The binder covers a patch of strands and connecting loops on a Rieske (2Fe-2S) protein from Sphingomonadales, where exposed backbone and hydrophobic side chains lie among charged ones. It is an antibody Fv, numbered sequentially along each chain. Every structure and binding effect described here is computed, not measured.

Target sequence: MIKDAETVKIAVAPLTDIPENGTRTFALHGKSVLVARTPAGVFAIENRCSHALQALEGGKLKGFHIFCPAHGVRFDMRDGSAMGRLTKLPINVWDVEIIDGVIHIGIDVE

Starting binder: VH: EVQLVESGGGLVQPGGSLRLSCAASGFTLSKHYIHWVRQAPGKGLEWVGWIIQSQGLTDYADSVKGRFTISADTSKNTAYLQMNSLRAEDTAVYYCAREASAFDYWGQGTLVTVSS VL: DIQMTQSPSSLSASVGDRVTITCRASQDIDDIVAWYQQKPGKAPKLLIYSADNLKSGVPSRFSGSGSGTDFTLTISSLQPEDFATYYCQQEYDYPLTFGQGTKVEIK

Modelled complex:
């Protein structure tokens, strides 16, 4: 339960630092944030599958979906929702904005 | 409450241009995927394209690519569909819709008629 | 592109009947299917997302099922207000595509 969370917008990296159809992980305010880049957009998600509790880094990307490497659980990177039947537990996602070619992430801080 | 309201439809000649507006209220438009979907009279639904303004990205169906442009003005919380080189087959009711879990909110639609 | 094929194209049924509409995807799309209801002169309304999740406020007589390539929308007891056209839609990959629609007429 988040009681006093505030959101700050942080400039993280140039968009070009993220491989096309790939990911890069950042440590932001104590969170492991996976940034994914696909033709459907740029997404900032929790780097932890809610089903397997393993890193999502290395998972397959398809549009706005990422597949957990362990059991193939699929998450919608736009809102964190789990798809299919293996879990209903979502993952955290954060707002992404691209300003002058730089990725900004709206991240919760205490 | 979430609302989307389209405007700007009307009668236009082939080869002409028209700009539709999609005014959003009850949410921040620039943070959501906003889609345009059209429906020719008596026909089914056809996806036209989308915008995610906070990332500066758009995509389009092949049938309109190069002729239609989707944009947004965050200060007005409004998306636009600029339609150029219009053809008779572009005649349709044009809806804007917000995507979350599927298209959860739609506007009422605006009719575009392309006829000489 | 992913094609969505609905059947039947139209049907007539009586109040109280169980109505089933099917939708087939041209490839495996997991459970990423939505169903919409559209009444004449109105915008579509979302009924079901992710194949079997009922949107808040939609009557419980509506249900969805399926995964992979075959999906169904069921109306357990048809009501007069259910006269409409129903569309399935895949949200698995762009371009997003809709089925051609199923017109339900009440007799």
């Amino acid at each position: 339960m988040i009681k006093d969370a505030e959101t700050v917008k942080i400039a993280v990296a140039p968009l070009t630092d993220i491989p096309e159809n790939g990911t890069r992980t950042f440590a932001l305010h104590g969170k492991s944030v996976l940034v994914a880049r696909t033709p459907a957009g740029v997404f900032a998600i929790e780097n932890r599958c809610s089903h397997a509790l393993q890193a999502l880094e290395g998972g397959k990307l398809k549009g706005f979906h990422i597949f957990c490497p362990a059991h193939g659980v699929r998450f919608d990177m736009r809102d964190g929702s789990a798809m299919g039947r293996l879990t209903k537990l979502p993952i955290n996602v954060w707002d992404v904005e691209i300003i002058d070619g730089v990725i900004h992430i709206g991240i919760d801080v205490e | 409450e979430v609302q989307l309201v389209e405007s700007g439809g009307g009668l236009v000649q082939p080869g002409g241009s028209l700009r539709l507006s999609c005014a959003a209220s009850g949410f921040t438009l620039s943070k959501h995927y906003i889609h345009w979907v059209r429906q020719a009279p008596g026909k089914g639904l056809e996806w036209v394209g989308w915008i995610i303004q906070s990332q500066g990205l758009t995509d389009y169906a092949d049938s309109v690519k190069g002729r239609f442009t989707i944009s947004a003005d965050t200060s007005k919380n409004t998306a636009y569909l600029q339609m150029n080189s219009l053809r008779a087959e572009d005649t349709a009711v044009y809806y804007c819709a917000r995507e979350a879990s599927a298209f959860d909110y739609w506007g009422q639609g605006t009719l575009v008629t392309v006829s000489s | 592109d992913i094609q969505m094929t609905q059947s039947p194209s139209s049907l007539s049924a009586s109040v109280g009947d169980r109505v089933t509409i099917t939708c087939r995807a041209s490839q495996d799309i997991d459970d990423i299917v939505a169903w919409y209801q559209q009444k004449p002169g109105k915008a579509p309304k979302l009924l079901i997302y992710s194949a079997d999740n009922l949107k808040s406020g939609v009557p419980s007589r509506f249900s969805g099922s399926g995964s992979g390539t075959d999906f169904t929308l069921t109306i357990s007891s048809l009501q007069p207000e259910d006269f409409a056209t129903y569309y399935c839609q895949q949200e698995y990959d762009y371009p997003l595509t809709f089925g051609q629609g199923t017109k339900v007429e009440i007799k």

Binder residues are labelled heavy or light, and all others belong to the target. Initially, heavy CDR-H1 and CDR-H2 lie against Ala40 to Val42, Asp95 and Ile98, while CDR-H3 reaches Arg78. Light-chain carboxylates pair with Lys62, Arg74 and Arg85. Each mutant is compared with the template, the best design up to that point.

## Mutant 1

The mutant carrying heavy Y33V + heavy W50M is predicted to bind far more weakly than the template. Heavy Tyr33 in CDR-H1 hydrogen-bonds to the Ala40 backbone and leans on Arg78, while heavy Trp50 in CDR-H2 rests against Ala40. The mutant has no reliable pose. Valine cannot make that hydrogen bond and methionine offers no flat ring, so either loss could matter.

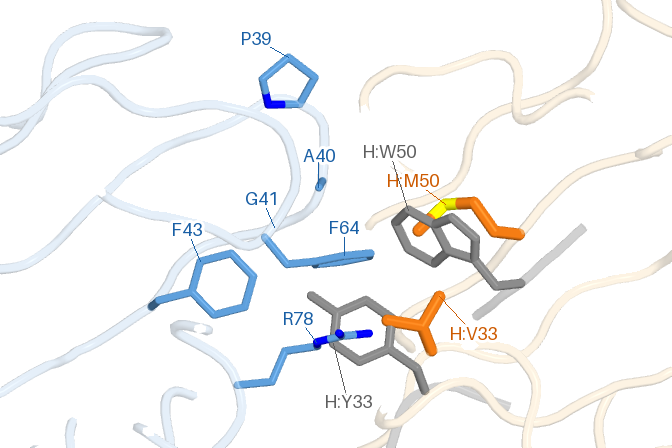
Heavy Y33V + heavy W50M near Ala40 and Arg78, with old side chains gray, new ones orange and target residues blue. Here and below, any dashes link polar atoms that lie close in one sampled model; the discussion ignores those that don't recur across predictions.

## Mutant 2

With heavy Q55H + light Y94I, the modelled association deteriorates sharply. Heavy Gln55 in CDR-H2 hydrogen-bonds to the Val42 backbone and lies against Val42 and Ile98, while light Tyr94 in CDR-L3 covers Ala40. No dependable complex emerges. Histidine may lack glutamine's reach and flexibility, though the lost light-chain ring could also contribute.

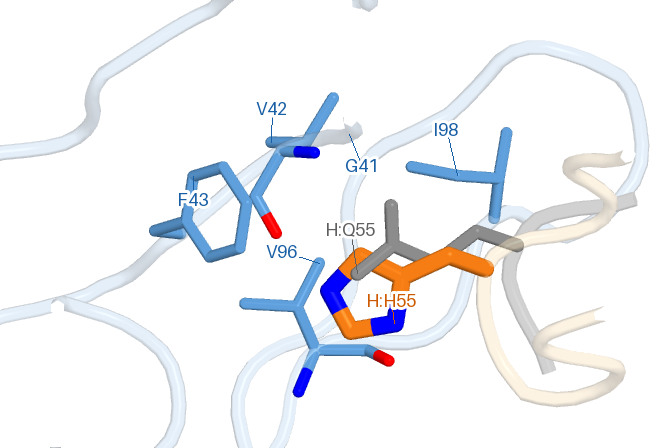
Heavy Q55H laid onto the earlier design's pose, beside Val42 and Ile98.

## Mutant 3

If heavy Q55F + light Y92R is applied, predicted binding drops steeply. Phenylalanine cannot keep the hydrogen bond from heavy Gln55 to Val42, and arginine puts a positive charge where light Tyr92 of CDR-L3 rests against Lys62. Both are plausible liabilities, but the mutant's placement is too uncertain to separate them.

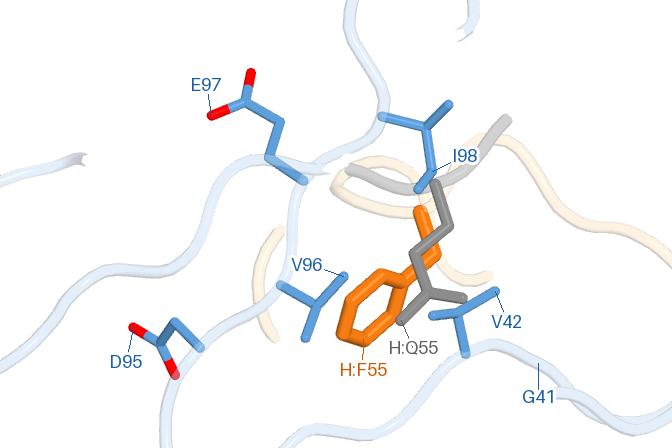
Heavy Q55F laid onto the earlier design's pose, near Val42, Val96 and Ile98.

## Mutant 4

The binder is altered by heavy Y33L + heavy S54G + light D30Y, and its computed grip loosens greatly. Leucine lacks the hydroxyl of heavy Tyr33, and light Asp30 in CDR-L1 gives up the charge that pairs with Arg74. Heavy Ser54 in CDR-H2 bonds to Ile98 backbone to backbone, which glycine could also do, though perhaps from a floppier loop. No trustworthy pose shows which matters.

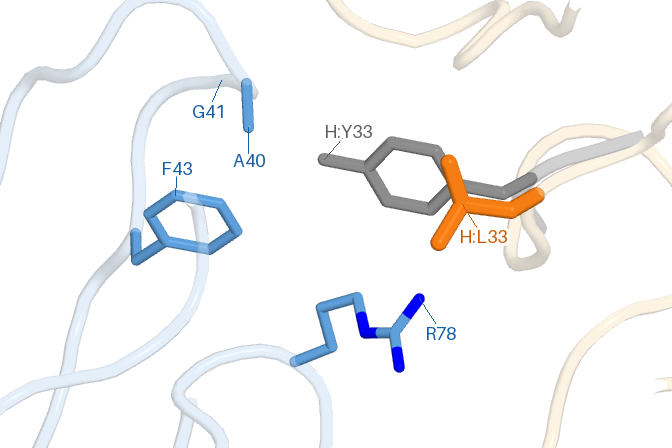
Heavy Y33L laid onto the earlier design's pose, near Ala40 and Arg78.

## Mutant 5

Heavy L57A + light D31G + light K55Q gives a binder expected to be much weaker than the template. Heavy Leu57 in CDR-H2 covers Gly41, and light Asp31 in CDR-L1 engages Arg74 and the Gly84 backbone. Light Lys55 in CDR-L2 has no lasting contact. The mutant does not dock convincingly, perhaps because alanine covers less surface or glycine loosens CDR-L1.

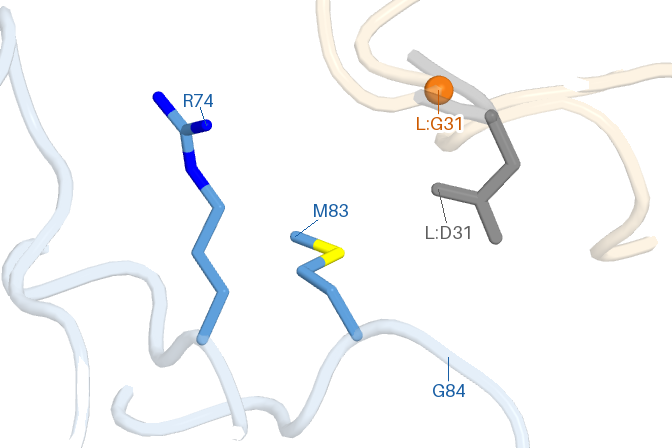
Light D31G near Arg74, Met83 and Gly84.

## Mutant 6

With heavy W50F + light Y92Q, the predicted association worsens greatly, and the binder finds no settled position. Phenylalanine offers Ala40 a smaller ring than heavy Trp50 does, and glutamine removes the aromatic face that light Tyr92 presents to Lys62. Both positions have now changed in two poor mutants, suggesting that the native rings help, although neither is tested alone.

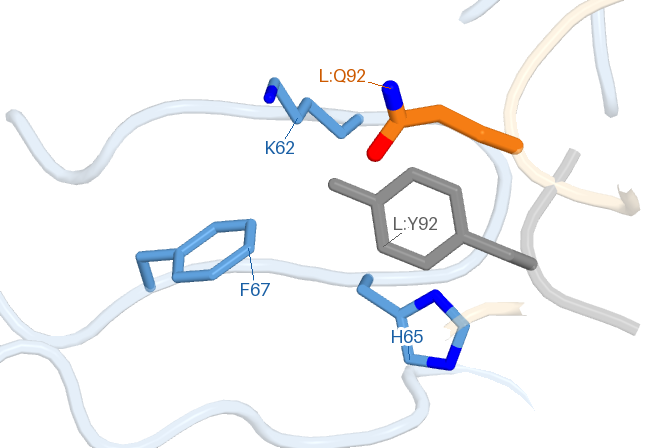
Light Y92Q near Lys62, His65 and Phe67.

## Mutant 7

Applying heavy E99D + light D31A + light I32V raises predicted binding greatly. In CDR-H3, heavy Asp99 keeps the glutamate's salt bridge to Arg78 but no longer lies against that side chain. Further along, heavy Ala100 now meets Asp79, and heavy Ser101 hydrogen-bonds to Asp76 and Asp79. Light Val32 in CDR-L1 retains the contacts with His65 and Arg74.

Light Ala31 gives up the bonds to Arg74 and Gly84 and merely grazes Met83, so their loss alone probably does not explain mutant 5. The gain may come from CDR-H3 settling closer, though no single substitution can be credited. This mutant becomes the template.

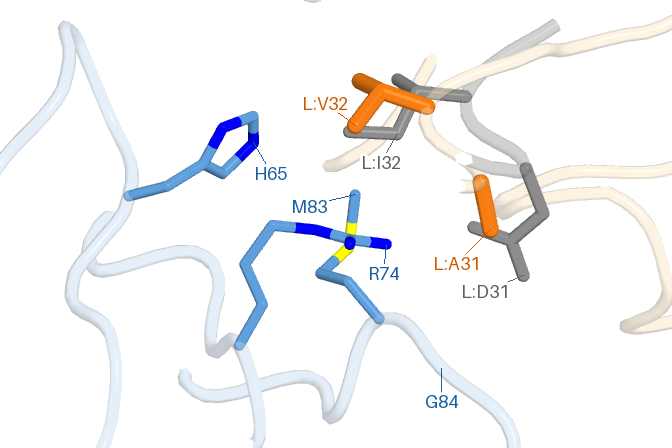
Light I32V + light D31A near His65, Arg74, Met83 and Gly84.

## Mutant 8

Heavy S54W + heavy Q55W + light S50D loosens the modelled grip drastically. In the template, heavy Ser54 fits against Glu97 and bonds to the Val96 and Ile98 backbone, while heavy Gln55 holds Val42. Adjacent tryptophans probably crowd this site. In CDR-L2, light Ser50 lies against Met83, an unpromising partner for a carboxylate. No credible pose remains.

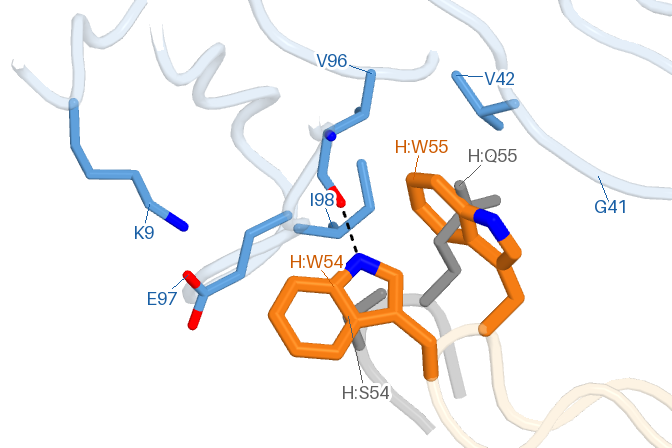
Heavy Q55W + heavy S54W near Val42, Val96, Glu97 and Ile98.

## Mutant 9

The mutant with heavy D99I + light V32I is predicted to bind more strongly than the template. Heavy Ile99 trades the Arg78 salt bridge for a backbone hydrogen bond to that residue. Heavy Ala100 now touches Arg78, heavy Ser101 nestles against Asp76, and the heavy Ala102 backbone bonds to Asp79. Light Ile32, restored, touches His65 but not Arg74.

Heavy Ser101 loses side-chain bonds to Asp79 and Ser81, and light Asp52 its salt bridge to Lys88. The fit of CDR-H3 thus seems to count for more than a charge at heavy position 99. Both substitutions enter the template.

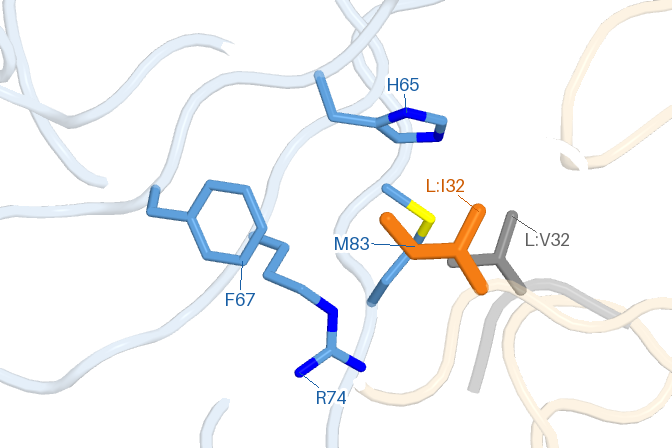
Light V32I near His65, Phe67 and Arg74.

## Mutant 10

With heavy S54T + heavy A100G + light S50P, the computed association deteriorates badly. Heavy Thr54 preserves the serine's contacts with Val96 to Ile98. Heavy Gly100 makes a backbone bond to Arg78 but loses the alanine's snug fit against Arg78 and Asp79, and heavy Ser101 lets go of Asp76. Light Pro50 still meets Met83 but lacks the serine's hydrogen bond to Arg74. The contacts point toward the glycine or proline more than the threonine.

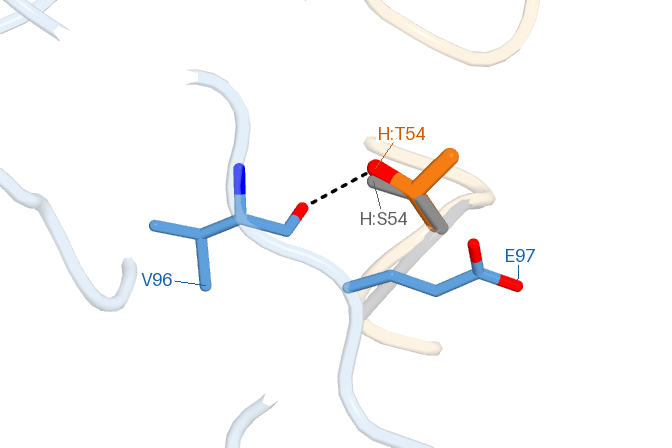
Heavy S54T beside Val96 and Glu97.

## Mutant 11

If heavy Y33G + heavy A102P + light D52K is introduced, predicted binding falls a long way, leaving the pose unresolved. Glycine removes the heavy Tyr33 ring from among Phe43, Phe64 and Arg78, along with its bond to Ala40. Proline has no amide hydrogen, which probably costs the backbone bond from heavy Ala102 to Asp79. Lysine reverses the charge of light Asp52 in CDR-L2, the partner of Arg85. Any of these could be responsible.

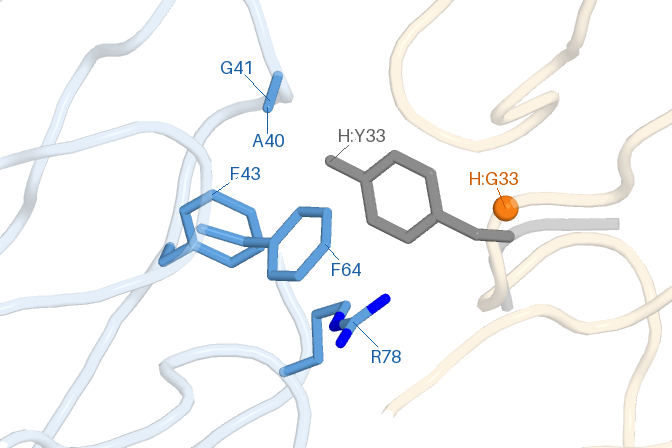
Heavy Y33G near Ala40, Phe43, Phe64 and Arg78.

## Mutant 12

The binder is altered by heavy A102L + light P95R, and its predicted grip tightens. Heavy Leu102 keeps the backbone bond to Asp79 and adds side-chain contact with Asp79 and Ser81. Light position 95 in CDR-L3 makes no persistent contact as either proline or arginine, yet light Asp30 gains a salt bridge to Lys62, which light Ile32 now also touches. Leucine offers the more direct explanation, but arginine may act indirectly. Both are carried into the template.

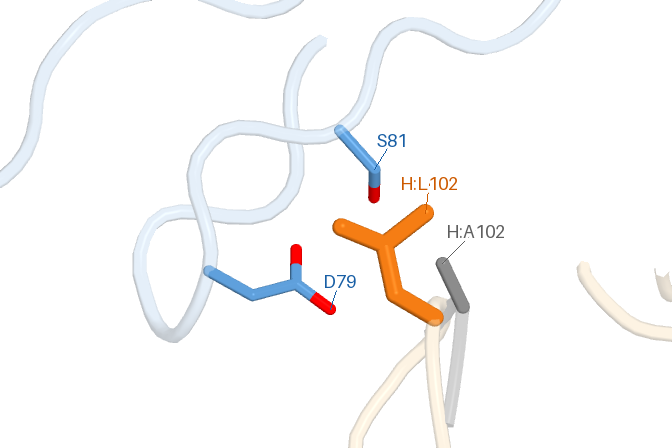
Heavy A102L beside Asp79 and Ser81.

## Mutant 13

Heavy K31A + light Y94W is expected to bind about as strongly as the template, which is retained. Heavy Ala31 in CDR-H1 still touches Asp95 but loses the lysine's salt bridge. Light Trp94 reproduces the tyrosine's contacts with Thr38 to Ala40, Gly63 and Phe64, including the hydrogen bond to the Gly63 backbone. Unless the two effects cancel, the salt bridge contributes little and either ring serves.

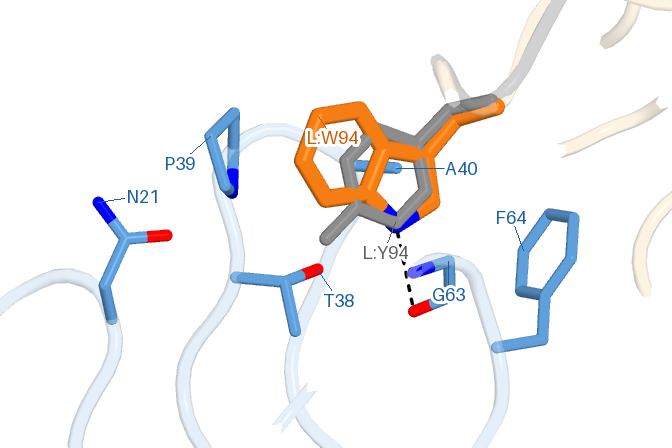
Light Y94W near Thr38, Pro39, Ala40, Gly63 and Phe64.

## Mutant 14

With light Y49F + light S50R + light E91L, the modelled association weakens greatly. Light Phe49, in the framework, loses the tyrosine's contact with Met83. Light Arg50 keeps the serine's Met83 contact and bonds to the Ala82 backbone, but brings its charge close to Lys88, probably a repulsive arrangement. In CDR-L3, light Leu91 only brushes Arg78, whereas the glutamate pairs with it and touches Phe64. Light Ile32 gains Met83, but heavy Ala100 loses Arg78 and Asp79, and heavy Ser101 its backbone bond to Asp76.

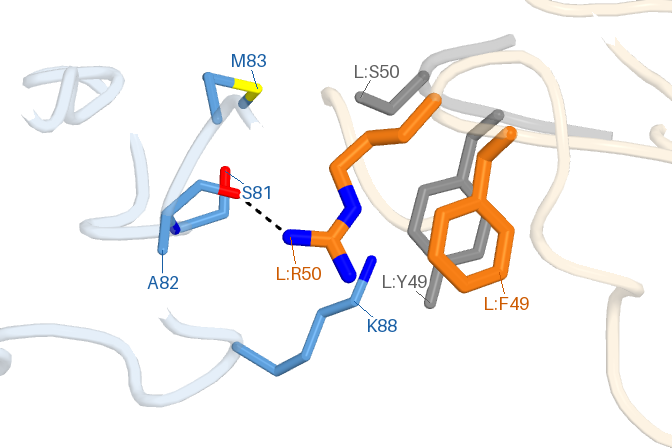
Light S50R + light Y49F near Ala82, Met83 and Lys88, with the old binder laid onto the new pose.

## Mutant 15

If heavy L102V + light E91R + light Y94A is applied, predicted binding stays roughly flat, and the template stands. Heavy Val102 loses the Asp79 contacts and only skims Ser81 and Met83. Light Arg91 abandons Arg78 and Phe64, just reaching His65, and light Ala94 keeps only Phe64. Heavy Ala100 and heavy Ser101 suffer the same losses as in mutant 14.

New contacts from heavy Ser101 to Ser81 and from light Asp30 to Phe67 and Arg74 may compensate, but do not fully explain the result. In hindsight, heavy Q55H becomes the likelier cause in mutant 2, and light position 49 or 50 in mutant 14.

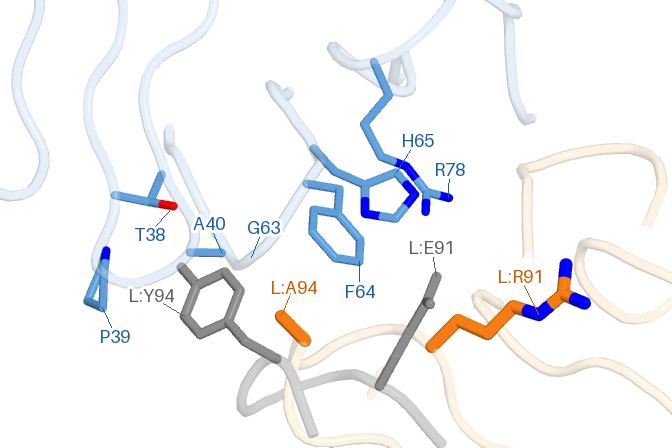
Light Y94A + light E91R near Ala40, Phe64, His65 and Arg78.

## What the target wants

The best design is mutant 12, predicted to bind far better than the start and modelled with a confident interface. Its net substitutions are heavy E99I + heavy A102L + light D31A + light P95R.

Final binder: VH: EVQLVESGGGLVQPGGSLRLSCAASGFTLSKHYIHWVRQAPGKGLEWVGWIIQSQGLTDYADSVKGRFTISADTSKNTAYLQMNSLRAEDTAVYYCARIASLFDYWGQGTLVTVSS VL: DIQMTQSPSSLSASVGDRVTITCRASQDIDAIVAWYQQKPGKAPKLLIYSADNLKSGVPSRFSGSGSGTDFTLTISSLQPEDFATYYCQQEYDYRLTFGQGTKVEIK

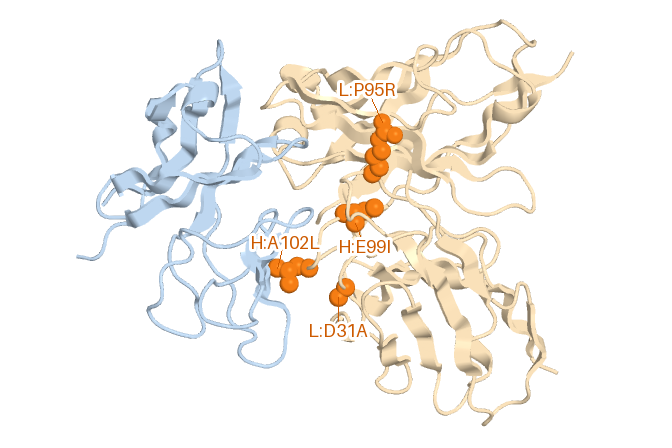
The final complex, with the target pale blue, the binder pale orange and side chains that differ from the start as orange spheres.

The predictions favor aromatic heavy Tyr33 and heavy Trp50 around Ala40, with compact heavy Ser54 and flexible, polar heavy Gln55 bonding to the backbone of Val42, Val96 and Ile98. Against Asp76 to Ser81 they favor a close-fitting CDR-H3, with heavy Ile99, small heavy Ala100, hydrogen-bonding heavy Ser101 and hydrophobic heavy Leu102. The light chain is best left with an acid at position 30 for Lys62 and Arg74, a ring at 92 against Lys62, and Tyr49 and small Ser50 beside Met83. Heavy position 31 and light positions 91 and 94 appear more forgiving.

The predictions argue against stripping the ring from heavy position 33, crowding heavy 54 and 55 with aromatics, putting glycine or proline into CDR-H3, and placing charge or proline at light position 50. Because every mutant combines substitutions, each of these preferences remains an inference.